# Designing a minibinder for ribonuclease P protein component 1

The target is ribonuclease P protein component 1 from Sulfolobaceae, a subunit of the enzyme that trims the 5′ ends of precursor tRNAs. The sequence used here may cover only one domain.

Target sequence: MRKNNFSFYDLIGGHLKIIAYSDHSLVGREGTIIYESERTIVIKDKRTFFTIIKANGIYEIDFKGQHITISGEALGGKPVKRLR

The binding site is largely made of strands, including target residues I19 to Y21, G57, I58 and H67 to S71. Short helical stretches and loops around them supply A55, N56, E73, A74 and G76. The 88-residue binder meets this surface mainly through its third helix and the loop before it.

Starting design: QKINFSSIEAQEELRKIRDSLRKLLIDYRSGKSPKLSLEEFRERIKEFGEEMRKLSGDEFIFGVKSDDEASIVRVFSLILSYVERIVS

This is the structural model for those sequences.
Amino acid sequence: MRKNNFSFYDLIGGHLKIIAYSDHSLVGREGTIIYESERTIVIKDKRTFFTIIKANGIYEIDFKGQHITISGEALGGKPVKRLR
Amino acid sequence: QKINFSSIEAQEELRKIRDSLRKLLIDYRSGKSPKLSLEEFRERIKEFGEEMRKLSGDEFIFGVKSDDEASIVRVFSLILSYVERIVS
Repeated sequence: MRKNNFSFYDLIGGHLKIIAYSDHSLVGREGTIIYESERTIVIKDKRTFFTIIKANGIYEIDFKGQHITISGEALGGKPVKRLR
Repeated sequence: QKINFSSIEAQEELRKIRDSLRKLLIDYRSGKSPKLSLEEFRERIKEFGEEMRKLSGDEFIFGVKSDDEASIVRVFSLILSYVERIVS
């Protein structure tokens, strides 16, 4: 049962770590979420930006004091429509 | 990072989970068992989230919004890949 709902607009400002991904070379990458679209998330680590396709991975996300491990398929849809 | 699965007890449970996931995927790929329905994969993904929450106390959400085979199997394969990485 899901207990923690993220804010109803977006995950921007949260910290994301890739713990499984279709491109295995990206596993372990992490950064601050700076942009989210329907299908993608962009994370920033120092001066480096990584665009991930949500559906292609599993992520640890820390956001507003909450910690969750989530499949990108569960994050699908635009931020506004996803949140209650 | 926050989650530590290194205890002997956690590793024993993770190995059981891994073996269960491997078997389901092997049976699917081989076709030797009656063909598993996609609903069985979806249910196993949900069960895995509950297992991990019980094991760690942290929140795990593994869902699949699509009804198509590729999406369901992809999430399942990612879950197995994750478990393979954390089992010592």

Every structure here, and every gain, loss or tie, is computed rather than measured. Each mutant is made from the incumbent, the best design so far, and compared with it.

## Helix 3 and the loop along the target strand

With L to I at binder position 78, predicted affinity drops sharply. L78 in helix 3 nestles among target A20, Y21, N56, G57 and I58, whereas the mutant cannot be placed on the target with confidence. Isoleucine is just as large and hydrophobic but branches closer to the backbone, which suggests that shape matters here.

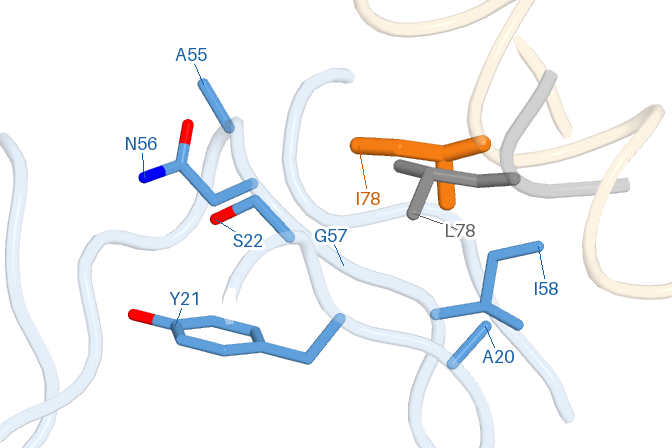
L to I at position 78 near target A20, Y21, N56, G57 and I58, with the old side chain gray, the new one orange and target residues blue. Dashes in these pictures mark polar contacts in a single prediction; the discussion ignores those that don't recur across predictions.

Following G to A at position 63, the binder is expected to hold about as tightly as the incumbent. Both residues make a backbone hydrogen bond to target S71, so the added methyl seems tolerated but unhelpful. G63 stays.

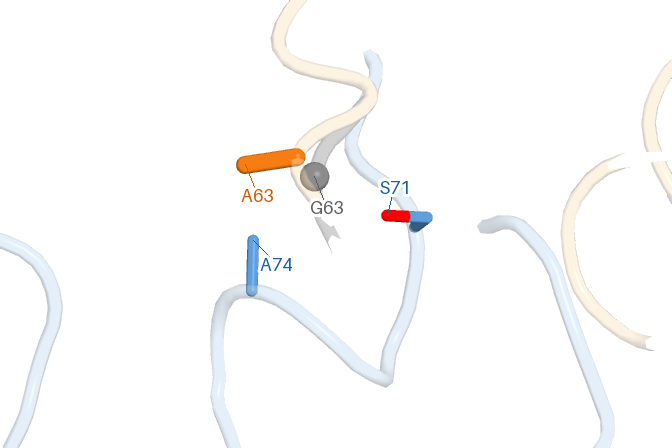
G to A at position 63, with target S71 and A74.

L to F at position 78 gives what is probably a worse binder, by prediction. Again no reliable bound arrangement emerges to replace leucine's contacts. With both a differently branched chain and a larger ring faring badly, the patch appears to need a close fit.

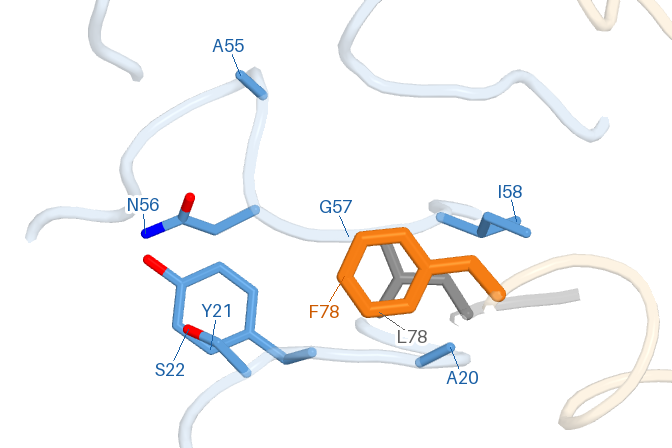
L to F at position 78, with target A20, Y21, N56, G57 and I58.

Under F to V at position 60, computed affinity rises, and this mutant becomes the incumbent. Either side chain lies against target T69, but binder D58 now meets target H67, and the backbone of binder S66 bonds to target E73. The neighboring binder residues E59 and I61 pair with the target strand through their backbones. Valine favors such extended conformations and may help the segment settle.

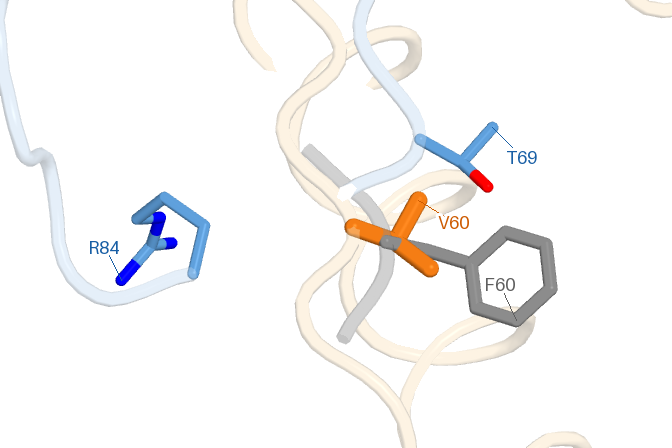
F to V at position 60, with target T69 and R84.

## The loop near target E73

After V to P at position 64, the binder is predicted to bind far less tightly. V64 rests against target E73, which proline only grazes. Binder S66 loses both hydrogen bonds to E73, and binder R74 loses its bond to the backbone of target A55. Proline's ring restricts the backbone and plausibly bends the loop out of register.

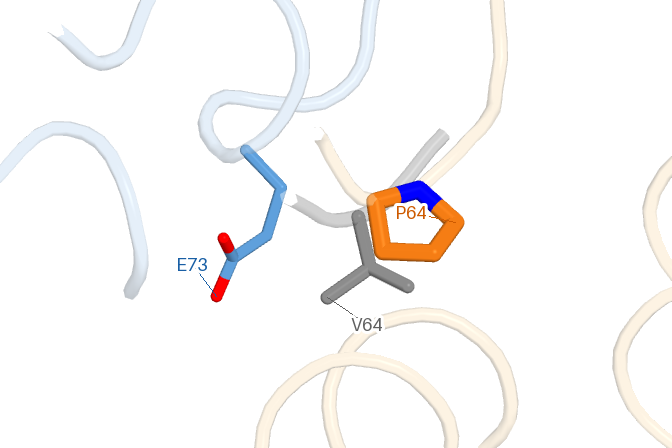
V to P at position 64, with target E73.

S to A at position 66 is modelled as a roughly neutral change. Alanine keeps the backbone hydrogen bond to target E73 but lacks the hydroxyl that makes the second bond. That hydroxyl therefore seems to add little, though the incumbent retains it.

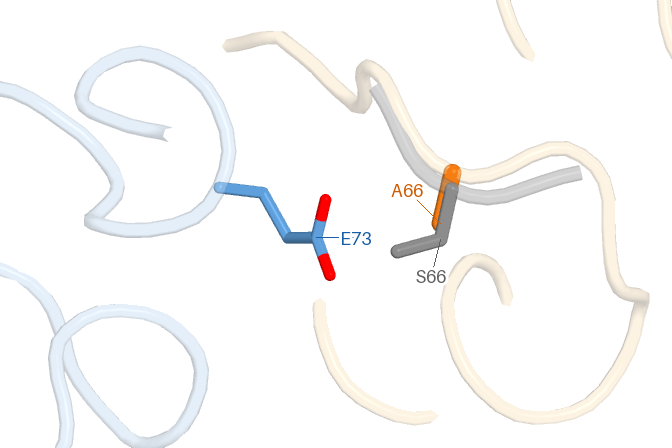
S to A at position 66, with target E73.

## The face of helix 3

Under Y to W at position 82, predicted affinity hardly moves. Tyrosine covers target I19, and the larger tryptophan also reaches target T69. There appears to be room for either ring, but the extra contact brings no clear gain, and Y82 stays.

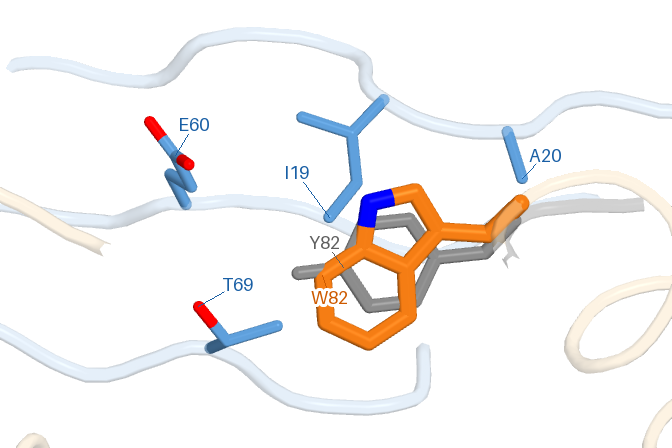
Y to W at position 82, with target I19 and T69.

Following R to Y at position 74, the binder is expected to bind less tightly. Arginine forms a salt bridge with target E73 and a hydrogen bond to the backbone of target A55. Tyrosine instead leans on target N56 and bonds to its backbone. A neutral ring apparently cannot make up for losing that pair of interactions.

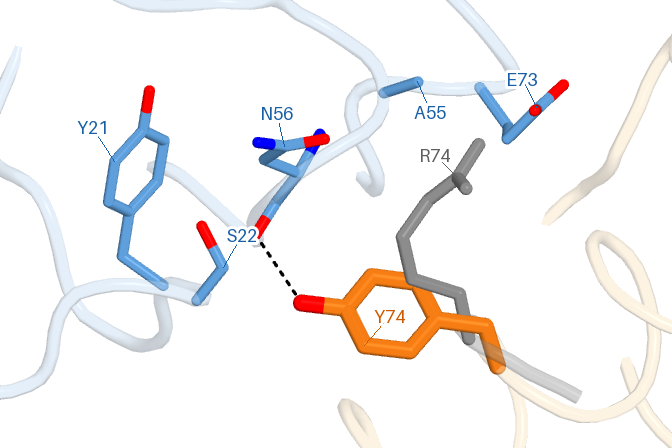
R to Y at position 74, with target A55, N56 and E73.

V to Y at position 75 yields a binder predicted to be weaker. Valine simply sits against target E73, while tyrosine touches target A55, S71 and E73 and bonds to the backbones of A55 and E73. Meanwhile binder V64 loses contact with E73, binder K65 parts from target A74, and binder R74 no longer bonds to A55. The ring seems to win its contacts by crowding out its neighbors.

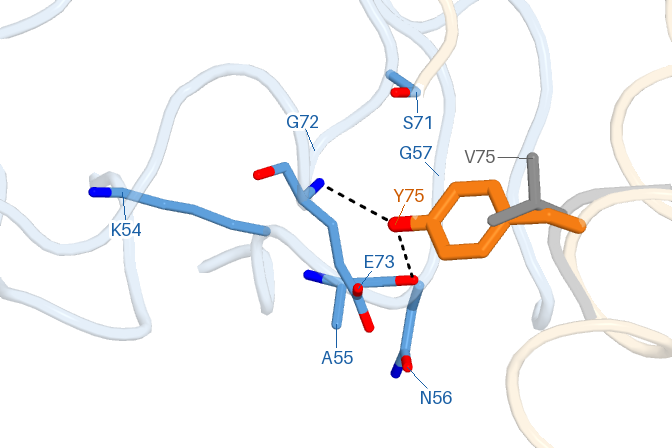
V to Y at position 75, with target A55, S71 and E73.

With V to R at position 75, computed affinity falls steeply. Although arginine could in principle pair with target E73, the binder's placement becomes too uncertain to assign contacts. Together with the tyrosine result, this suggests a space best filled by a compact side chain.

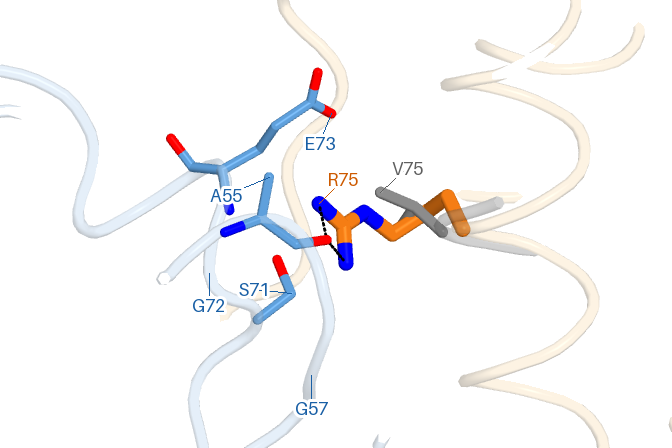
V to R at position 75, with target A55, S71 and E73.

## The loop over target I58 and E73

Following F to H at position 62, the binder is predicted to hold the target much less tightly. Histidine keeps phenylalanine's contact with target I58 and also touches target S71, but binder K65 and S66 lose their hydrogen bonds to target E73. The smaller, more polar ring probably suits the hydrophobic I58 poorly and lets the loop shift.

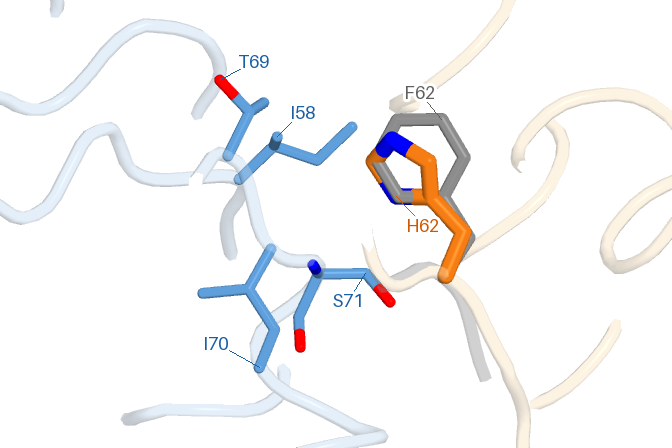
F to H at position 62, with target I58 and S71.

V to R at position 64 is, on the prediction, a change for the worse. Arginine keeps the contact with target E73 and adds a salt bridge and a bond to its backbone. However, binder K65 and S66 give up their own bonds to E73. As with proline, replacing this valine seems to upset the way the rest of the loop holds on.

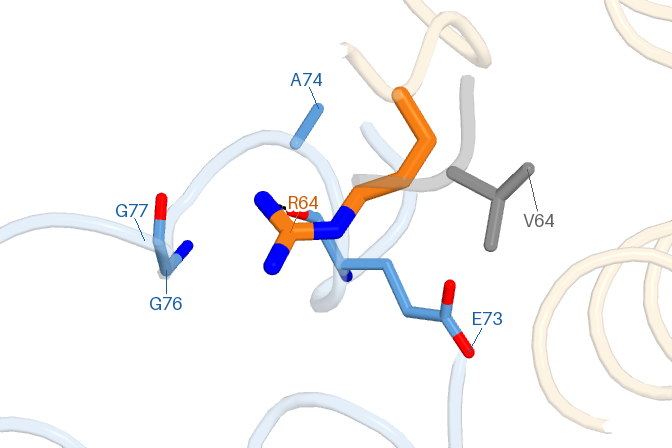
V to R at position 64, with target E73 and G76.

## Around and behind the interface

Under F to L at position 76, modelled affinity goes up, and the change joins V60 in the incumbent. Neither residue at this helix 3 position keeps contact with the target, so the contacts do not explain the gain. Better packing within the binder is one possibility.

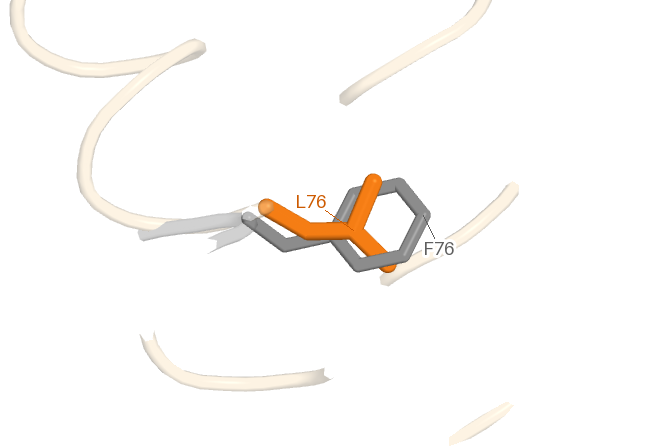
F to L at position 76, with no target residue close enough to draw.

After D to S at position 58, the binder is expected to bind more tightly, and this change is also carried forward. Aspartate lies against target H67, which serine only brushes. Less contact is not an obvious reason for a gain, though a smaller, uncharged residue may sit more easily at the start of the paired segment.

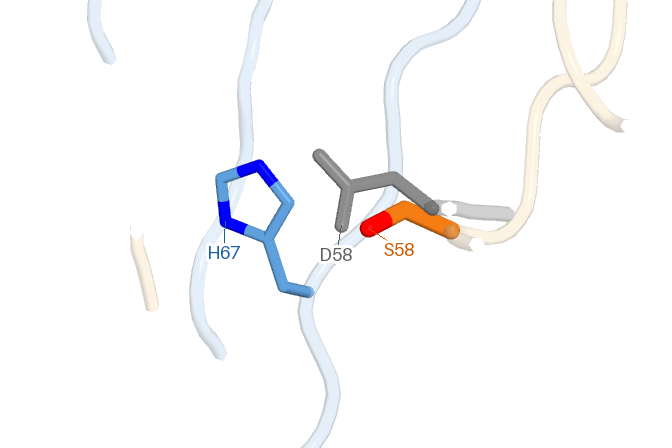
D to S at position 58, with target H67.

S to A at position 71 is predicted to be about neutral. Both residues make only glancing contact with target E73, so there is presumably little to gain or lose. The binder keeps its serine.

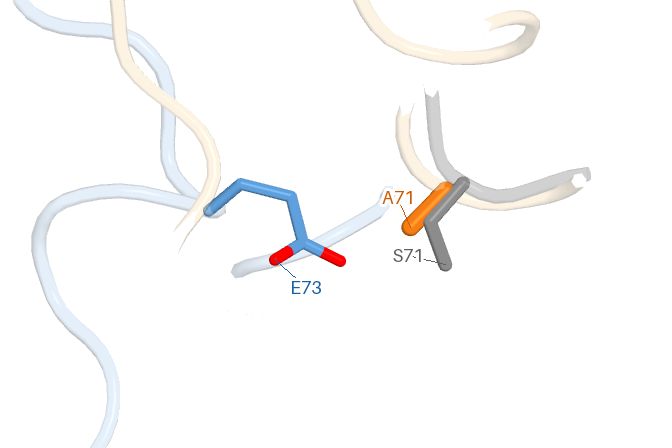
S to A at position 71, with target E73.

With D to A at position 27, computed affinity declines, and the change is dropped. This helix 1 position has no lasting target contact with either residue, yet binder K65 stops resting on target G76. The effect is presumably indirect, and the contacts do not reveal its route.

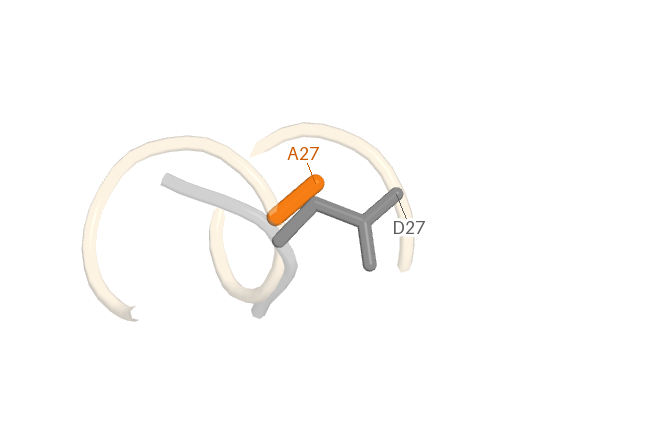
D to A at position 27, with no target residue close enough to draw.

## The resulting design

The best design carries F to V at position 60, F to L at position 76 and D to S at position 58. It is predicted to bind far better than the starting design, with a confidently modelled interface.

Final design: QKINFSSIEAQEELRKIRDSLRKLLIDYRSGKSPKLSLEEFRERIKEFGEEMRKLSGSEVIFGVKSDDEASIVRVLSLILSYVERIVS

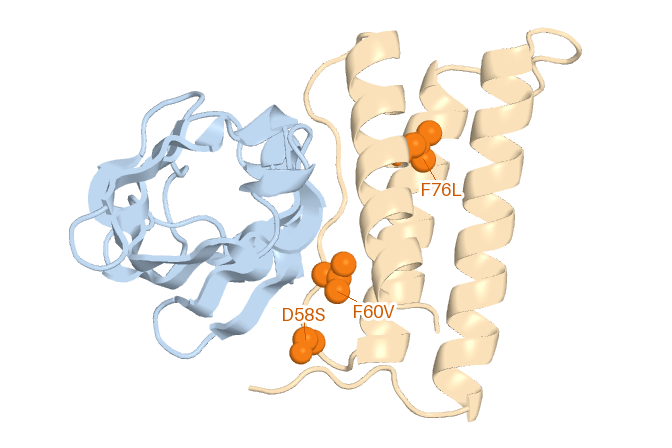
The final complex, with the target pale blue, the binder pale orange and the side chains that differ from the start as orange spheres.

## What the target wants from a binder

The predictions favor an extended segment whose backbone pairs with target T69 and S71, here through binder E59, I61 and G63. Along it they favor a small, uncharged serine at 58, valine at 60 and a hydrophobic phenylalanine at 62 over target I58.

Around target E73, the preferred arrangement has compact valines at binder positions 64 and 75, backbone hydrogen bonds from K65 and S66, and a salt bridge from R74. Further along helix 3, the predictions favor leucine at 78 for the patch around target A20, Y21 and I58, and accept either tyrosine or tryptophan at 82 over target I19. Away from direct contact, they prefer leucine at 76 and aspartate at 27.

They argue against reshaping L78, putting proline at 64 or histidine at 62, and giving up the charge at 74. They also disfavor long or bulky side chains at 64 and 75, where a new bond to the target can come at the cost of those the neighbors already make.